Side-chain swaps in a minibinder against a Reichenbachiella methyltransferase

The target was the peptide chain release factor N(5)-glutamine methyltransferase from Reichenbachiella, possibly just one domain of it.

Target sequence: MKVIFPKETQQSILAILSLSYDIAEASSLSFLLVEHVFGWTRTSIIINSAHTPTLAQQNLLDSCLVRLQNQEPIQYIIGMADFYGRTFHVNEYTLIPRQETESLIQYIKAYQAWSQPKIADIGTGSGCIPCTLSLEMATSEVHAYDISEEALSVATQNAQALGCSSIQFHSIDILHDSLAESGFDLIVSNPPYVLQSEKNTMHANVLEHEPHLALFVEDDNPLVFYKVIARQAKTALKPGGVLFFEINEQYGNPTEGLLLSLGYHHTQIHLDIHGKDRFVSAQWG

Starting binder sequence: MFKLEIPLFKYDSPESYATIEELAKKIKENLDKRSGDKDKYKVEVEPYKDGDEIDYTLKVEERS

All structures and outcomes here were predicted by computation, and none was tested by experiment.

The first design made the swap R34Q in the binder's helix, where R34 had hydrogen-bonded to the backbone of target L19 and rested against target S20. After the swap, the target was predicted to be bound about as well as by the starting binder. Q34 kept the hydrogen bond but left S20, and binder I27 and V60 lost touch with target L19. A neutral amide can donate to a backbone carbonyl much as arginine does, so the charge was probably dispensable. The starting binder remained the best design so far.

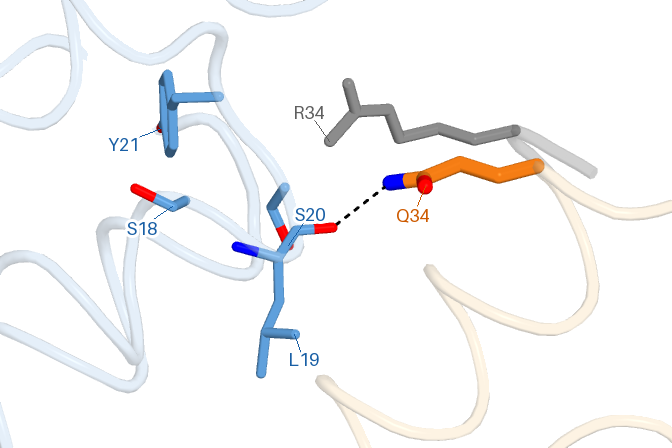
R34Q near target S18, L19, S20 and Y21, with the old side chain in gray, the new one in orange and the target's residues in blue. Each close-up shows one of several predicted models, with close polar atoms joined by dashes; the text follows the consensus of the predictions, so the two can differ.

The next design combined Y11L, in a binder loop, with L23F, I27M and N30D in the helix. Y11 had only grazed target Q58. L23 had packed against target L65, V66 and Q69, I27 against target L19 and Q69, and N30 had hydrogen-bonded to target S20 and Q69. For predicted binding, the combination was highly detrimental and was dropped. No reliable bound arrangement emerged, so there were no new contacts to read, and this design alone could not show which swap was responsible.

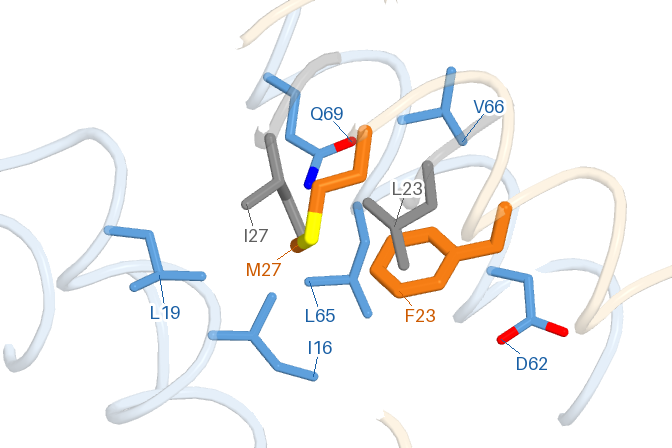
I27M and L23F, shown with target I16, L19, D62, L65, V66 and Q69.

L23F was then made by itself in the starting binder, replacing the leucine that lay against L65, V66 and Q69 on a target helix. Predicted affinity fell sharply, and again the binder could not be placed with confidence. A rigid aromatic ring was probably too bulky for a space that suited leucine. This swap was enough to account for the previous result, leaving its three companions unjudged. L23 stayed.

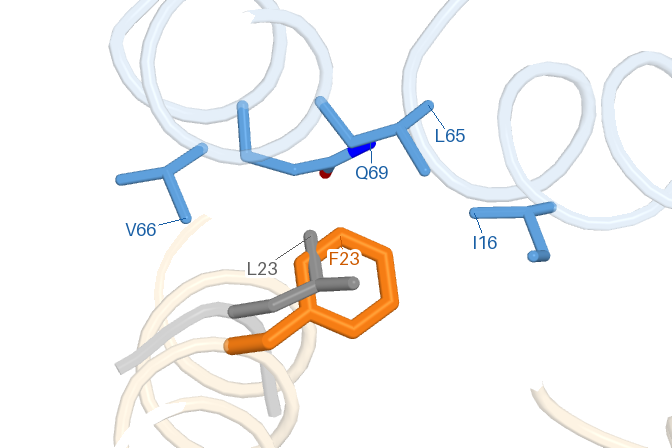
L23F beside target I16, L65, V66 and Q69.

The swap L4P fell in the binder's first strand, where L4 had packed against target L19. With proline there, the target was expected to be bound far more weakly than by the best design so far. No dependable complex was found, and the swap was discarded. Proline lacks a backbone NH and restricts the chain's shape, so it may have distorted the strand as well as removing a hydrophobic contact.

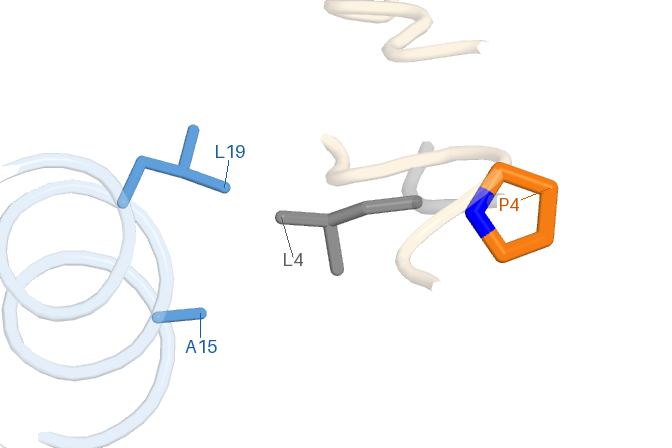
L4P with target A15 and L19.

L31M changed a binder helix residue that also leaned on target L19. As far as modelled binding went, the swap was neutral. M31 made the same contact, suggesting that one flexible hydrophobic side chain could stand in for another here. It was not carried forward.

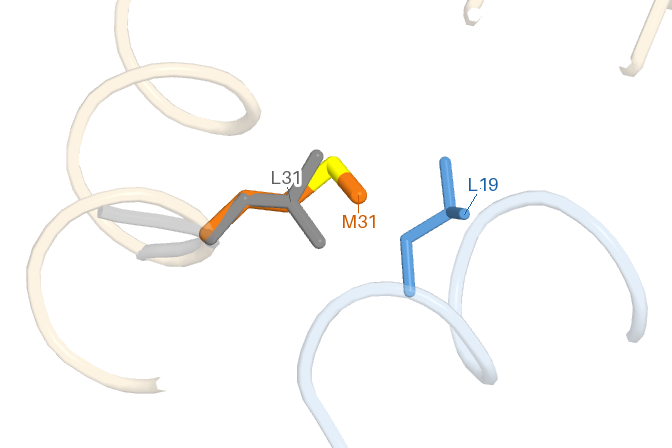
L31M next to target L19.

M1K altered the binder's N-terminal residue, which had made no lasting contact with the target. Predicted affinity stayed about the same. The lysine found no steady partner either, as might be expected of a chain end away from the interface, and the methionine was left in place.

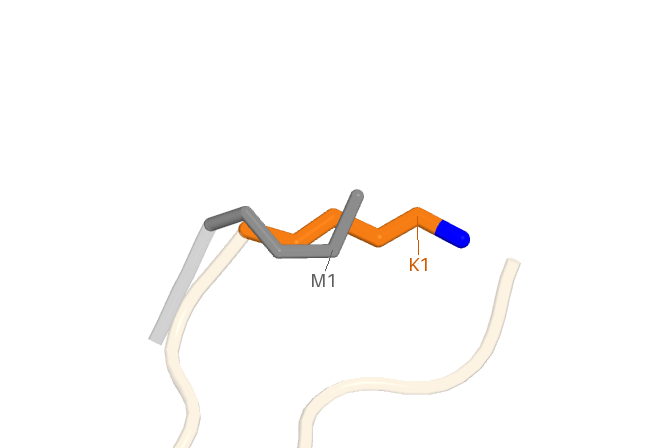
M1K, with no target residue near enough to be drawn.

The swap K26L sat in the binder's helix, where K26 had packed against target Q69 and N70 and hydrogen-bonded to N70. Following it, the target was predicted to be bound better than by the best design so far. L26 gave up the hydrogen bond but still lay against Q69 and N70, and it also reached target V66. Covering that exposed valine was probably worth more than a hydrogen bond competing with water, and leucine also favors a helix. The K26L variant became the best design so far.

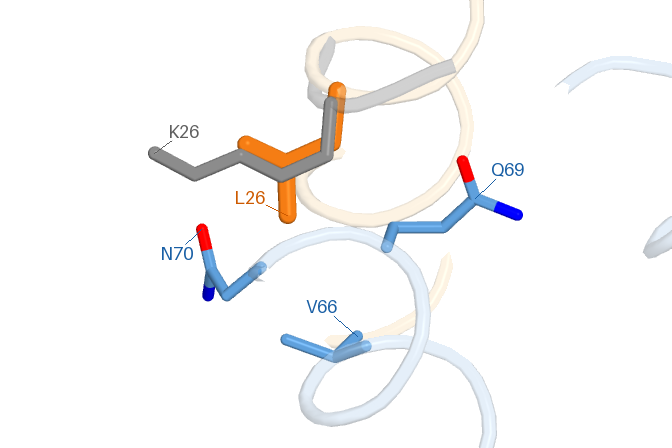
K26L among target V66, Q69 and N70.

On that background, T19L replaced a binder helix threonine that had rested against target D62. For computed binding, this swap was neutral. The leucine spread across target N59, D62 and S63, while binder Y11 gained contacts with target P53 and T54, including a hydrogen bond to the P53 backbone. The surface under the leucine was polar, which may be why covering more of it earned little. The swap was set aside.

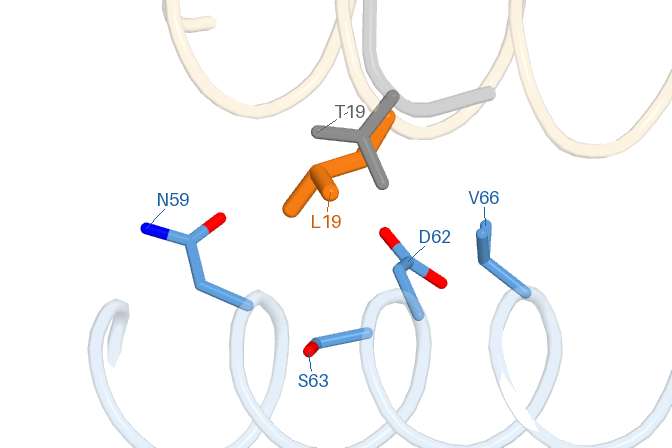
T19L with target N59, D62, S63 and V66.

L31R returned to the binder leucine that packed against target L19. Predicted affinity for this variant went down. R31 still touched target L19 and added a hydrogen bond to its backbone, but binder L4 lost contact with target A15, and binder L58 with target I16. Since methionine had been tolerated here, the likely trouble was a long, charged side chain unsettling the hydrophobic packing nearby. L31 was kept.

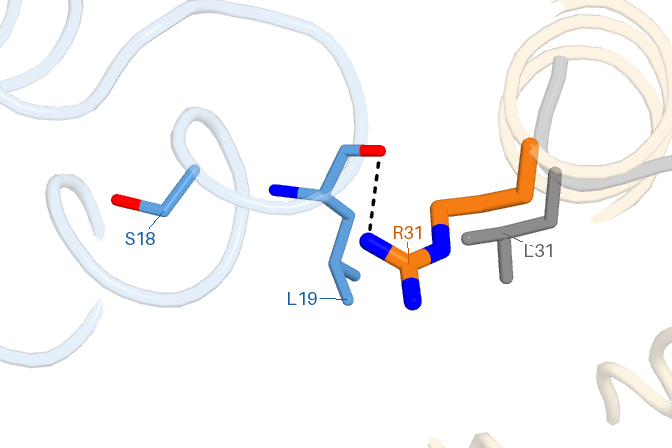
L31R beside target S18 and L19.

F2R replaced a phenylalanine near the binder's N-terminus that had also lain against target L19. After this swap, the target was expected to be bound about as well as by the best design so far. R2 made no persistent contact, and binder L4 again slipped off target A15. The ring seemed to be a peripheral member of the group around target L19, and the A15 contact alone was unlikely to explain the result for L31R. The swap was not retained.

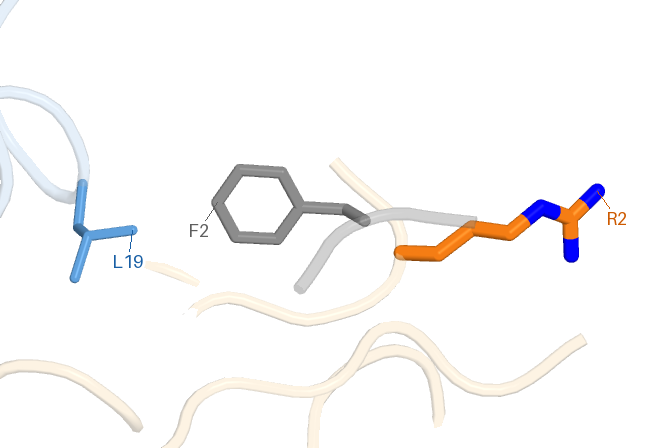
F2R near target L19.

The next design carried I6L, E53L and V60A in the binder's strands and E22Y in its helix. I6 had packed against target S12, A15 and I16, and V60 against target L19. E22 had rested on target V66, while E53 had only brushed target M1. Together the swaps were strongly detrimental to predicted binding, gave no trustworthy bound structure and were dropped. Isoleucine and valine both favor strands, so replacing them may have weakened the sheet and its fit to the target, but none of the four swaps was tested alone.

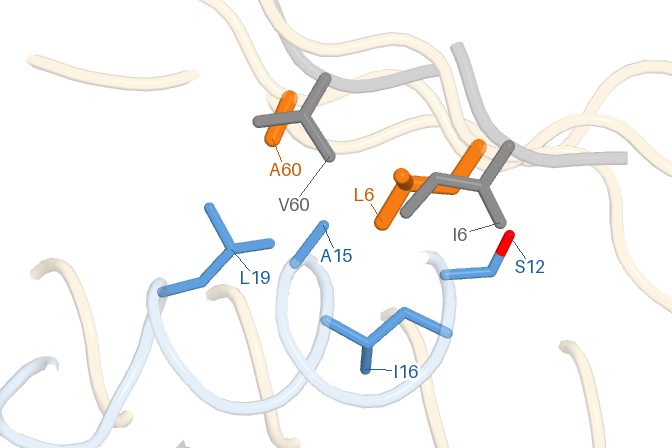
I6L and V60A with target S12, A15, I16 and L19.

Another design joined F9I and K10S in the binder loop after the first strand, T19L in the helix and D50E in the second strand. F9 had packed against target I4, P53, Q58 and L61, and T19 against target D62. K10 had lain against target K2, with which D50 had formed a salt bridge. Predicted affinity went up, and all four swaps entered the best design so far.

I9 packed against target I4, F38, Q58 and L61, and its backbone hydrogen-bonded to target K2 and Q58. S10 hydrogen-bonded to target D62, and binder L19 again covered target N59, D62 and S63. E50 had no steady contact. Elsewhere, binder Y11 settled against target Q58 and binder L31 came away from target L19. Smaller side chains may have let the loop sit closer, and K10S removed a positive charge beside a target lysine. T19L had been neutral alone, which pointed toward the other swaps or the combination, but no single one could be credited.

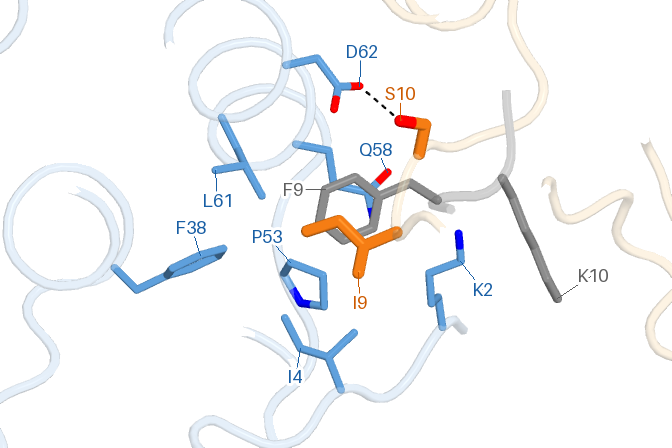
F9I and K10S with target K2, I4, F38, P53, Q58, L61 and D62.

I20M changed a binder helix residue that had made only glancing contact with target D62. Following the swap, the target was predicted to be bound worse than by the best design so far. M20 touched D62 just as lightly. Binder I9 gained contact with target T9 and binder N30 a hydrogen bond to target S20, while binder L19 left target N59. These shifts did not clearly explain the loss, though the isoleucine may have supported the binder's own fold. I20 stayed.

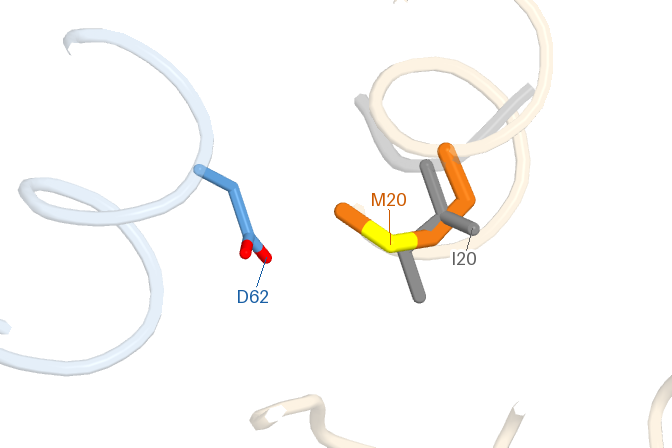
I20M next to target D62.

L8I and I9L in the binder's loop were then combined with L23F and R34S in its helix. The L8 backbone had hydrogen-bonded to target K2, and I9 had sat among target I4, F38, Q58 and L61, with backbone hydrogen bonds to K2 and Q58. L23 had packed against target L65 and V66, and R34 had touched target S20 and bonded to the target L19 backbone. For modelled binding, the set was severely detrimental and was discarded. The binder had no credible position on the target. L23F had done the same alone and was the likeliest cause, so little could be learned about the other three.

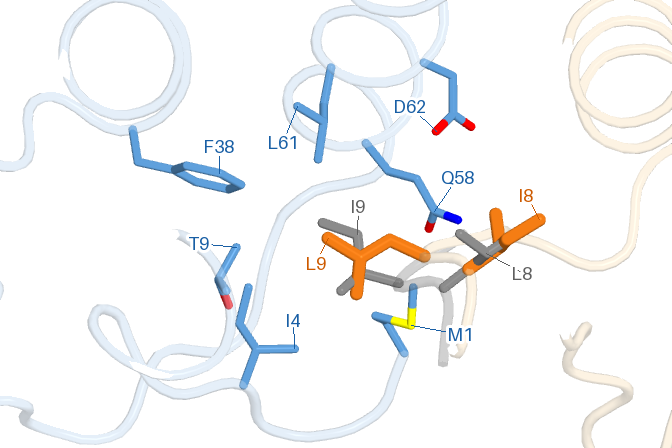
I9L and L8I with target M1, I4, T9, F38, Q58, L61 and D62.

D55A lay in the binder's third strand, where D55 had formed a salt bridge with target K2. Predicted affinity for this variant rose, and the swap was kept. A55 scarcely reached K2. Binder S10 gained a hydrogen bond to the backbone of target Q58, while binder Y11 stopped packing against Q58 and binder S16 lost its hydrogen bond to target N59. In this model binder E50 paired with target K2, so the aspartate may have been redundant, and its removal may have let the loop settle differently.

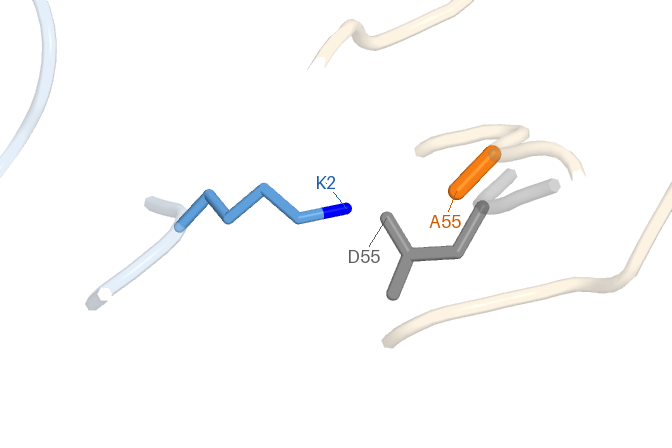
D55A beside target K2.

That design was the best overall. It carried F9I, K10S, T19L, K26L, D50E and D55A, had a confidently modelled interface and was predicted to bind far better than the starting binder.

Final binder sequence: MFKLEIPLISYDSPESYALIEELAKLIKENLDKRSGDKDKYKVEVEPYKEGDEIAYTLKVEERS

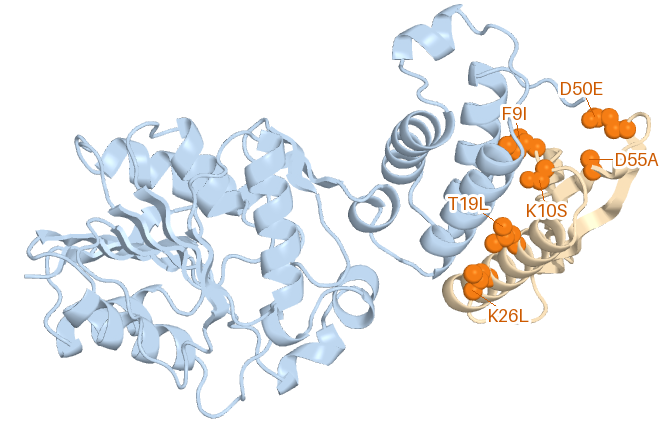
The whole final complex, with the target in pale blue, the binder in pale orange and the side chains that differ from the start as orange spheres.

The predictions favored a binder that covered the target's hydrophobic patches with mostly aliphatic side chains. Binder L4, I6, I27, L31, L58 and V60 covered the helix bearing target A15, I16 and L19, with methionine an acceptable substitute at 31. Binder L23 and L26 lay over target V66, and leucine was the preferred residue at both. The best design also placed binder I9 against target I4, F38, Q58 and L61, held the loop through backbone hydrogen bonds to target K2, and used a small polar S10 to reach target Q58 and D62. At the rim, binder N30 hydrogen-bonded to target Q69, and either arginine or glutamine at binder 34 could bond to the target L19 backbone.

The predictions argued against phenylalanine at binder position 23, proline at 4, arginine at 31 and methionine at 20. Binder positions 1 and 2 were forgiving of a positive charge. Polar contacts did not deserve protection for their own sake, since giving up the hydrogen bond at binder 26 and the salt bridge at binder 55 each improved predicted binding.